# Side-chain requirements of a minibinder against a Moraxella DUF305 protein

The surface covered by the binder was largely helical and belonged to a DUF305 domain-containing protein from Moraxella. It combined a hydrophobic stretch near the amino terminus with carboxy-terminal helices that mixed nonpolar, polar and charged side chains.

Target sequence: MINQRSKCKQTVIKAVKYLFIGSVMAGGLTGCSQTDEPSGTIKQSRPNKFSDDYHQSYAQIIQELGQTIQNQSLSTDINHQFVSTMLNHQQAAVMMAYVQLKFGSDKQALNIAQRSIDIQQAQMAWMRQWLANDALTHERTEQSPHLAFNGYESYDTQTLITAANSQTADKVFIHLMQMHQLQAIHMAEQALEMGLDAEVAALAEDIIITQTTELKALQNWLHDAD

Starting binder, 84 residues: NRLDENPRLRRRFEAFQLQLRFIHEMLAEFLSEEDRERLRERFDEFMSPESVEEFVRENEDASDDEFFARYQNRFVDMVVNTLQ

Backbone model:
Amino acid sequence: MINQRSKCKQTVIKAVKYLFIGSVMAGGLTGCSQTDEPSGTIKQSRPNKFSDDYHQSYAQIIQELGQTIQNQSLSTDINHQFVSTMLNHQQAAVMMAYVQLKFGSDKQALNIAQRSIDIQQAQMAWMRQWLANDALTHERTEQSPHLAFNGYESYDTQTLITAANSQTADKVFIHLMQMHQLQAIHMAEQALEMGLDAEVAALAEDIIITQTTELKALQNWLHDAD
Amino acid sequence: NRLDENPRLRRRFEAFQLQLRFIHEMLAEFLSEEDRERLRERFDEFMSPESVEEFVRENEDASDDEFFARYQNRFVDMVVNTLQ
Repeated sequence: MINQRSKCKQTVIKAVKYLFIGSVMAGGLTGCSQTDEPSGTIKQSRPNKFSDDYHQSYAQIIQELGQTIQNQSLSTDINHQFVSTMLNHQQAAVMMAYVQLKFGSDKQALNIAQRSIDIQQAQMAWMRQWLANDALTHERTEQSPHLAFNGYESYDTQTLITAANSQTADKVFIHLMQMHQLQAIHMAEQALEMGLDAEVAALAEDIIITQTTELKALQNWLHDAD
Repeated sequence: NRLDENPRLRRRFEAFQLQLRFIHEMLAEFLSEEDRERLRERFDEFMSPESVEEFVRENEDASDDEFFARYQNRFVDMVVNTLQ
């Protein structure tokens, strides 16, 4: 009993052993809270889009992205799967960056958010044009949803609550955007491994480069804030 | 070395290092200030250019999958050993 810190160490040790198999972060670490909160219980309400509370805004964005991706009609063509999925993923990133512009205060974190919007909106415009052209030049058949692109999973809202509960709006943005951009990089690398047409591969490479640059900026902000 | 010879592999490895840094940051949120600092010191050593260059050299013959798996296991071992 006097070893609550020892119990937290054991929970962290167990969590790190399983982090690379899936999204165990929320479930594996809730037992380390310094508060006696019920584990695994998240009460969901239907918040307004872009509510005044930035926690609710992020939770809504992430929940809606997860539902959108789960409900996608996925082509058997990996190019179409990647572009349509990444477009939705980047729309959520842009919405999260707007939450930072609304609620954040640190000049550098606001600049990171603005640059993220500018870069990703340009990539999204390309993806929208590609999808429009694809619809004109290809007839897509029914898809097989299980195999083609499952490198993305929705965030656990409990991870959002745990990571963000006592943090500033700036720090919440920095943490959530890191996770989001890591998922984008992972999806792009997976899609490249499965084989993409040259123009879609070039987009995937550009996304990896720009998201890696942003990820470094996010992590540097945390180092400087310590 | 294999990373110098394969720019795509180099980028994947750098992204993986950023993922490990994020994981380290998230794990640290659940630790005491003392354990957080100990883990940060060991993580900085783990990420040092010298440590990385040695790992790359020692694993030139691994497949890409084995290379990443070994680096991941090295990270897991570092966290476990630091916190025991």

Helix 1 of the binder supplied most of the starting interface. Its Arg8, Arg11 and Arg12 faced an acidic patch formed by target Glu189, Glu193 and Glu205, while its Leu18, Phe22 and Met26 provided nonpolar packing further along. Binder helix 4 lay against the hydrophobic stretch from target Val12 to Phe20.

All structures were computed, and the consequences of each mutation were deduced from how the predicted interface was rated, with nothing measured experimentally. Each mutant of the binder was made from, and compared with, the best design so far, termed the reference.

## 1. Positions 26, 30 and 72

With threonine in place of Met26, isoleucine in place of Phe30 and tryptophan in place of Gln72, the mutant ranked far lower than the starting design. Met26 had rested against target Met25 and His175, Phe30 against target Leu29, Cys32 and Thr162, and Gln72 against target Phe20. No reliable pose emerged. The shorter, β-branched residues may have packed poorly, although the tryptophan could equally have been responsible.

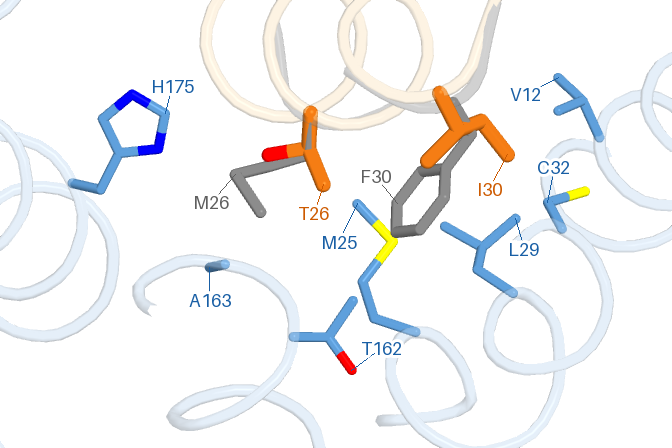
Isoleucine in place of Phe30 and threonine in place of Met26, overlaid on the reference pose near target Met25, Leu29 and His175, with old side chains gray, new ones orange and target residues blue. Dashes in these pictures mark polar contacts in a single prediction; some don't hold up in repeat predictions, and the text doesn't count them.

## 2. Position 18

Phenylalanine in place of Leu18 made the modelled interface deteriorate sharply. The leucine had packed against target Leu215 and Lys216, with a backbone hydrogen bond to target Gln219. The mutant could not be placed with confidence, suggesting that an aromatic ring, though still hydrophobic, fitted this site poorly.

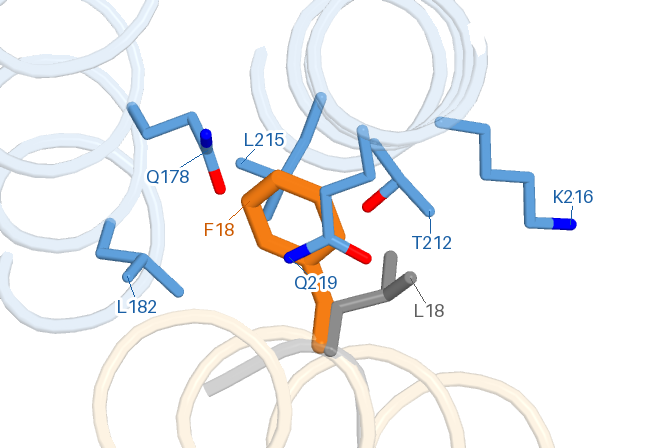
Phenylalanine in place of Leu18, overlaid on the reference pose beside target Leu215, Lys216 and Gln219.

## 3. Position 25

The mutant with tyrosine in place of Glu25 greatly underperformed in silico. The glutamate had hydrogen-bonded to target Gln178 and touched target Leu222. No dependable complex was predicted, perhaps because a rigid ring could not present its hydroxyl where the carboxylate had been.

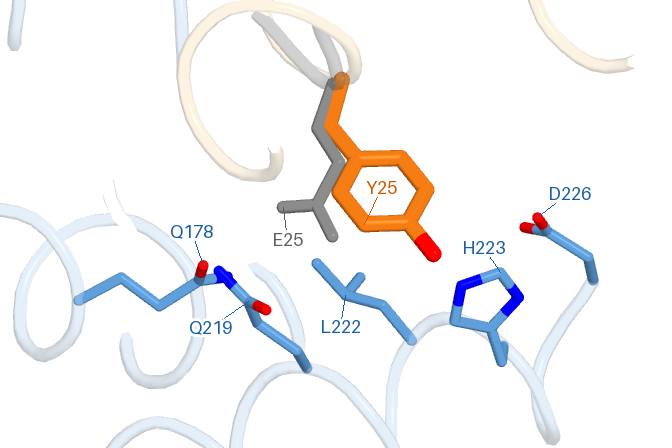
Tyrosine in place of Glu25, superposed on the reference near target Gln178 and Leu222.

## 4. Positions 11 and 29

Glutamine in place of Arg11, together with aspartate in place of Glu29, ranked far lower. The original residues had formed salt bridges with target Glu205 and Lys171, respectively. One mutation removed a charge and the other shortened the reach of one, so either bridge might have suffered, but the new pose was too uncertain to tell.

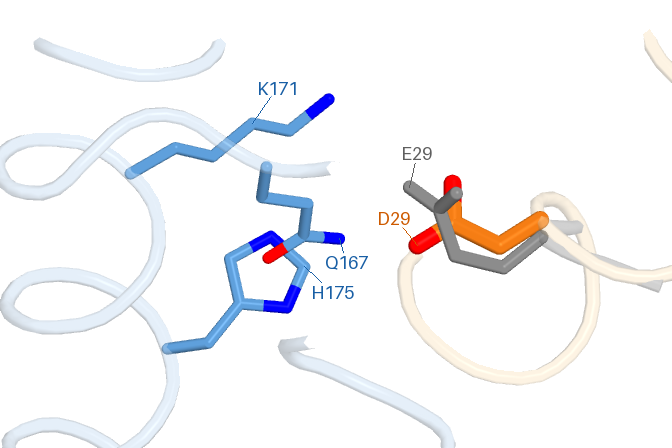
Aspartate in place of Glu29, superposed on the reference near target Lys171 and His175.

## 5. Positions 8, 11 and 32

With alanine in place of both Arg8 and Arg11, and methionine in place of Ser32, the modelled interface deteriorated severely. Both arginines had paired with target Glu205, and Arg8 also with target Glu189, whereas the loop serine only grazed target Arg5. The binder's position became uncertain, plausibly through loss of charge opposite the acidic patch, although no mutation was tested alone.

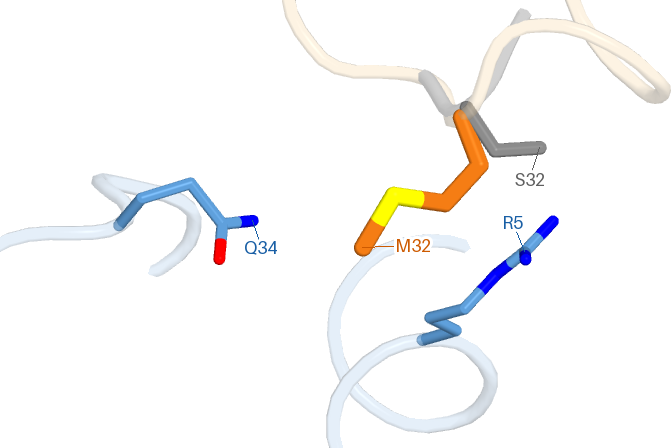
Methionine in place of Ser32, overlaid on the reference pose near target Arg5 and Gln34.

## 6. Positions 21 and 34

Glycine in place of Arg21 and serine in place of Glu34 lowered the ranking steeply. Arg21 had packed against and hydrogen-bonded to target Gln219, while Glu34, in helix 2, had no consistent target partner. Glycine removed that side chain and may have destabilized helix 1, but there was no trustworthy pose to confirm this.

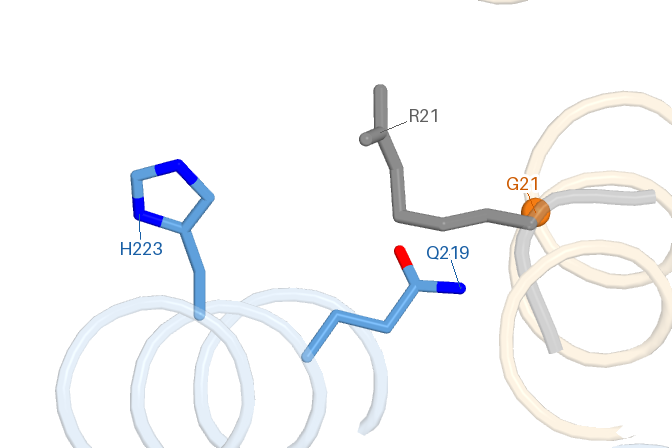
Glycine in place of Arg21, with target Gln219 and His223.

## 7. Positions 25 and 35

A mutant carrying arginine in place of Glu25 and tyrosine in place of Asp35 underperformed heavily in silico, leaving the starting design as the reference. Glu25 had hydrogen-bonded to target Gln178, and Asp35 had formed a salt bridge with target Lys9. Altered charge or added bulk at either site might explain why no reliable complex emerged.

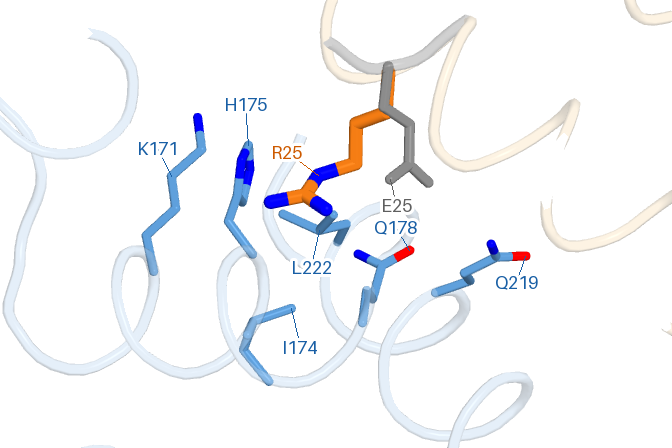
Arginine in place of Glu25, superposed on the reference near target Lys171, Gln178 and Leu222.

## 8. Positions 19 and 84

With glutamate in place of Gln19 and isoleucine in place of Gln84, the mutant ranked higher and became the reference. Glu19 kept the contact with target Leu182 and added a hydrogen bond to target His186. Where the terminal glutamine had only brushed target Ile13, Ile84 packed against target Cys8, Lys9 and Val12 and made a backbone hydrogen bond to target Arg5. Either gain may have outweighed the packing lost by binder Leu27 and Phe30.

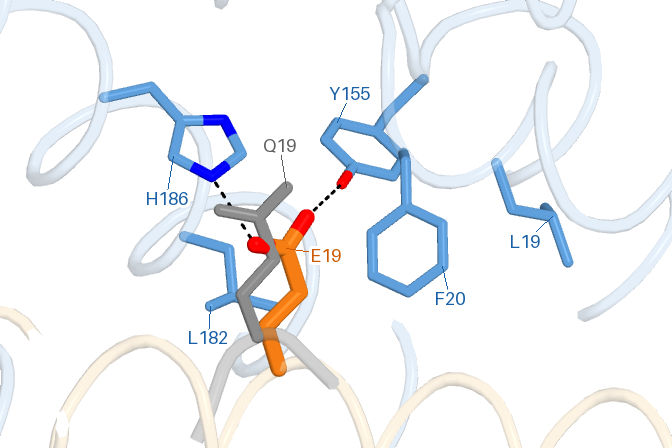
Glutamate in place of Gln19, with target Tyr155, Leu182 and His186.

## 9. Positions 12 and 19

Lysine in place of Arg12 and asparagine in place of Glu19 ranked far below the new reference. Arg12 was by then only marginally in touch with target Glu189 and Glu193, whereas Glu19 engaged target Leu182 and His186. The shorter, neutral asparagine may have reached neither, but the uncertain pose left the cause unresolved.

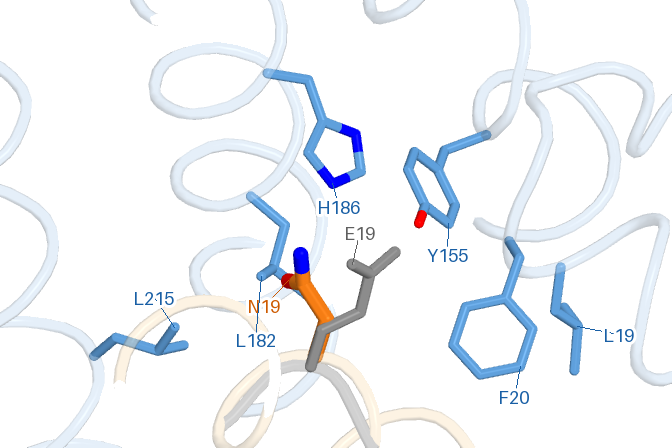
Asparagine in place of Glu19, overlaid on the reference pose near target Leu182 and His186.

## 10. Positions 19, 20 and 23

The combination of tryptophan in place of Glu19, isoleucine in place of Leu20 and valine in place of Ile23 underperformed in silico. Trp19 packed against target Phe20 and Leu182 but lacked the hydrogen bond to target His186. Ile20 retained contact with target Phe20, which binder Val23 and Phe16 both lost. New contacts from binder Arg11 apparently did not compensate.

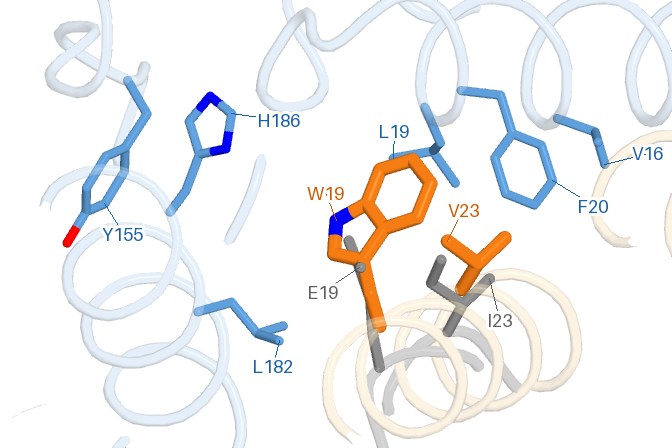
Tryptophan in place of Glu19 and valine in place of Ile23, with target Leu19, Phe20 and Leu182.

## 11. Positions 18 and 19

With asparagine in place of Leu18 and glutamine in place of Glu19, the modelled interface deteriorated greatly, leaving no credible pose. Leu18 had lain against target Leu215, Lys216 and Gln219, packing that a small polar residue would probably reproduce poorly. Glutamine restored the starting residue, which had lacked the bond to target His186, so both mutations may have contributed.

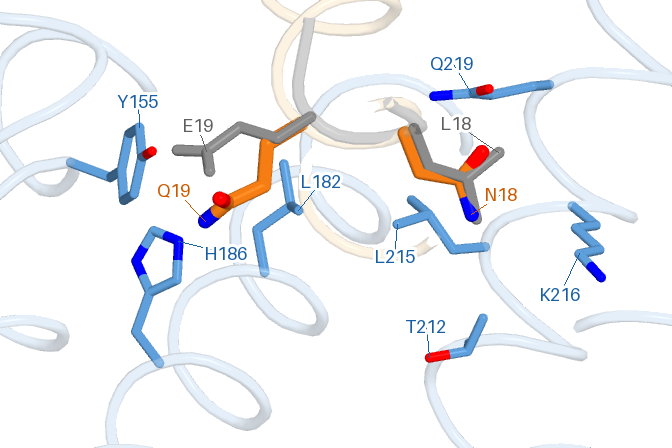
Asparagine in place of Leu18 and glutamine in place of Glu19, superposed on the reference near target His186, Leu215 and Lys216.

## 12. Position 22

Valine in place of Phe22 ranked far lower. The ring had spanned target Gln178, Met179 and Leu182 from the middle of the interface, and without it the binder could not be placed reliably. Valine was probably too short to cover this surface.

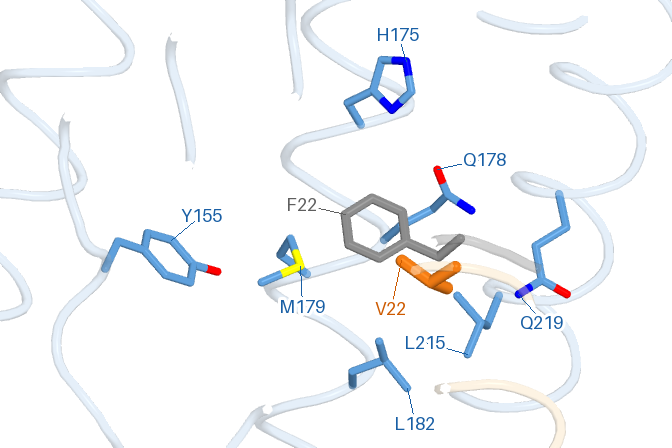
Valine in place of Phe22, with target Gln178, Met179 and Leu182.

## 13. Positions 16, 19 and 27

Tyrosine in place of Phe16, arginine in place of Glu19 and tyrosine in place of Leu27 together caused a large fall in rank. Binder positions 16, 20 and 23 all lost their packing against target Phe20. Arg19 still touched target Leu182 but made no bond to target His186, and position 27 shifted from target Val16 to Val12 and Ala15. These losses seemingly outweighed gains elsewhere, including a salt bridge from binder Glu14 to target Lys216.

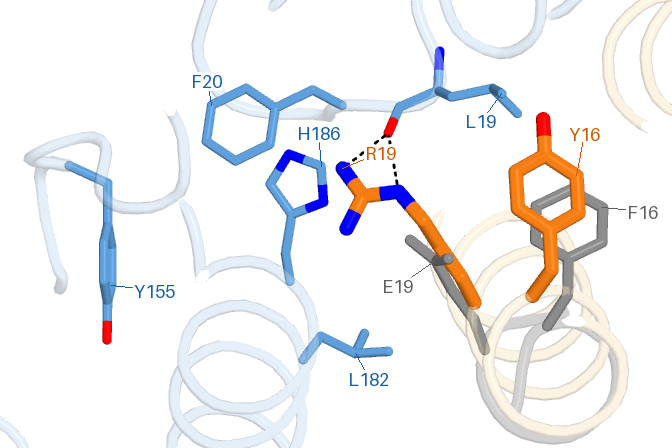
Arginine in place of Glu19 and tyrosine in place of Phe16, with target Leu19, Phe20 and Leu182.

## 14. Positions 26, 40 and 75

The mutant with isoleucine in place of Met26, methionine in place of Arg40 and tyrosine in place of Phe75 underperformed by a wide margin in silico. In the reference, Met26 contacted target Thr162 and His175, Arg40 bonded to target His223 and Asp226, and Phe75 covered target Val16 and Phe20. With three helices altered and no dependable pose, the loss could not be apportioned.

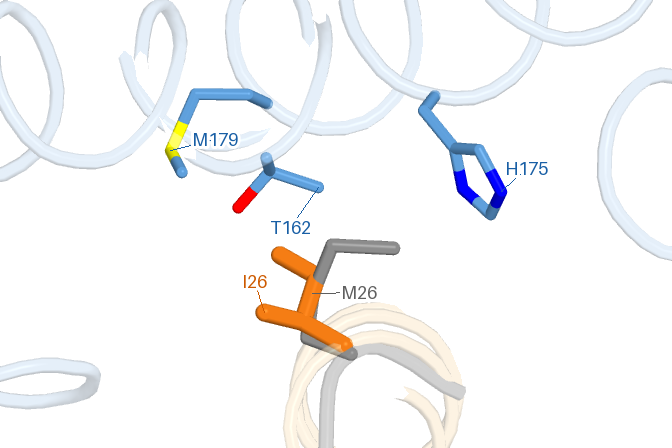
Isoleucine in place of Met26, overlaid on the reference pose near target Thr162, His175 and Met179.

## 15. Positions 21 and 22

Lysine in place of Arg21 and methionine in place of Phe22 ranked lower. Both kept their predecessors' partners, target Gln219 for Lys21 and target Gln178, Met179 and Leu182 for Met22, so these contacts did not explain the decline. It was milder than with valine at position 22, consistent with a need for reach there.

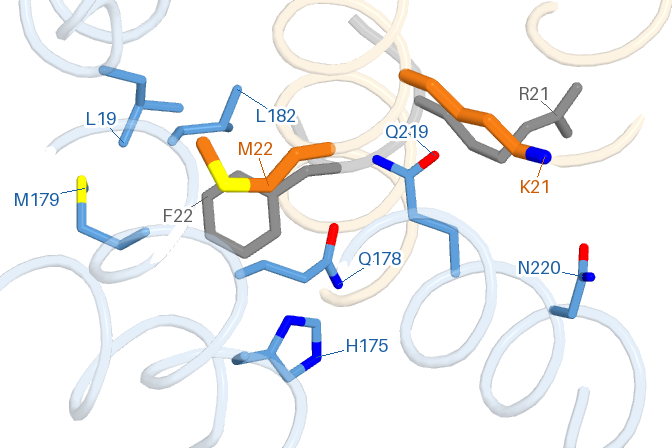
Methionine in place of Phe22 and lysine in place of Arg21, with target Met179, Leu182 and Gln219.

## 16. Position 15

Histidine in place of Ala15 improved the modelled interface and was carried forward. The alanine had scarcely reached the target, whereas histidine packed against target Ile185, Glu189 and Thr212 and hydrogen-bonded to the latter two. The gain belonged to this single mutation, probably because the imidazole filled vacant space while satisfying its polar rim. Nearby, binder Arg11 gained contact with target Ile208, although binder Arg8 lost its bridge to target Glu205.

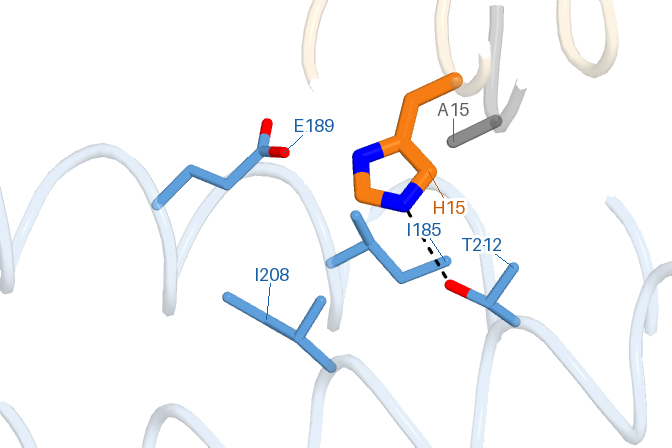
Histidine in place of Ala15, with target Ile185, Glu189, Ile208 and Thr212.

## 17. Positions 25, 38 and 63

With glutamine in place of Glu25, glutamate in place of Arg38 and proline in place of Ser63, the mutant outperformed the reference in silico and replaced it. Gln25 preserved the contacts with target Gln178 and Leu222, and also packed against target Gln219 and hydrogen-bonded to its backbone. An amide can donate hydrogen bonds, unlike a carboxylate, which may explain the gain. Positions 38 and 63 had no persistent target contact before or after, but indirect contributions remained possible.

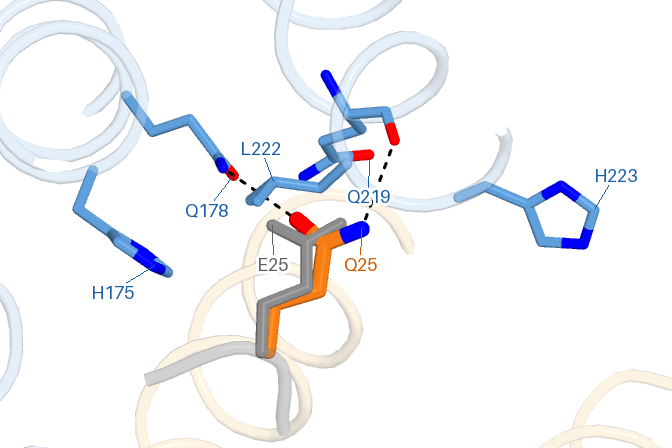
Glutamine in place of Glu25, with target Gln178, Gln219 and Leu222.

## 18. Positions 19, 29 and 76

Isoleucine in place of Glu19, phenylalanine in place of Glu29 and leucine in place of Val76 ranked far lower. Ile19 still met target Leu182 but lost the hydrogen bond that Glu19 now made to target Tyr155. Phe29 touched target Gln167 and His175, forfeiting a hydrogen bond to the latter and the salt bridge to target Lys171. Position 76 moved from target Phe20 to Val16. Nonpolar packing appeared a poor substitute for the polar pairs.

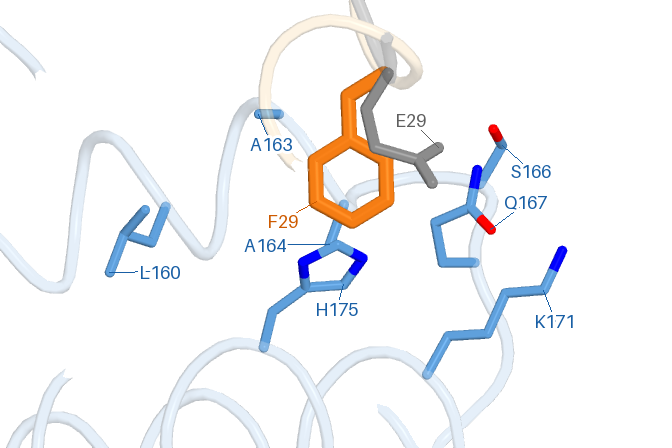
Phenylalanine in place of Glu29, with target Gln167, Lys171 and His175.

## The resulting design and the preferences of the target

The best design was mutant 17, which ranked far above the start and carried His15, Glu19, Gln25, Glu38, Pro63 and Ile84.

Final binder: NRLDENPRLRRRFEHFQLELRFIHQMLAEFLSEEDREELRERFDEFMSPESVEEFVRENEDAPDDEFFARYQNRFVDMVVNTLI

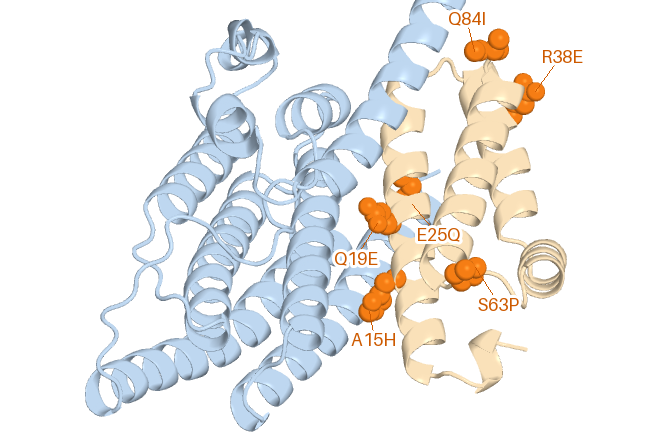
The whole final complex, with the target pale blue, the binder pale orange and side chains that differ from the start as orange spheres.

The predictions favored a binder whose first helix presented closely fitted hydrophobic residues: leucine at 18 against target Leu215 and Lys216, and phenylalanine at 22 over target Met179 and Leu182. The best design also kept Met26 against target His175 and surrounded target Phe20 with nonpolar residues at 16, 20, 23, 75 and 76, although these positions were varied only in combination.

Around this core, the predictions favored matched polar groups. The clearest case was histidine at 15, between target Glu189 and Thr212. Combined mutants supported glutamate at 19 near target Tyr155 or His186, glutamine at 25 between target Gln178 and Gln219, arginine at 11 opposite the acidic patch, a long side chain at 21 over target Gln219, and glutamate at 29 opposite target Lys171, along with a hydrophobic residue at 84. They disfavored phenylalanine at 18, valine at 22 and tyrosine at 25 individually, as well as combinations that removed salt bridges or exchanged hydrogen bonds for nonpolar bulk.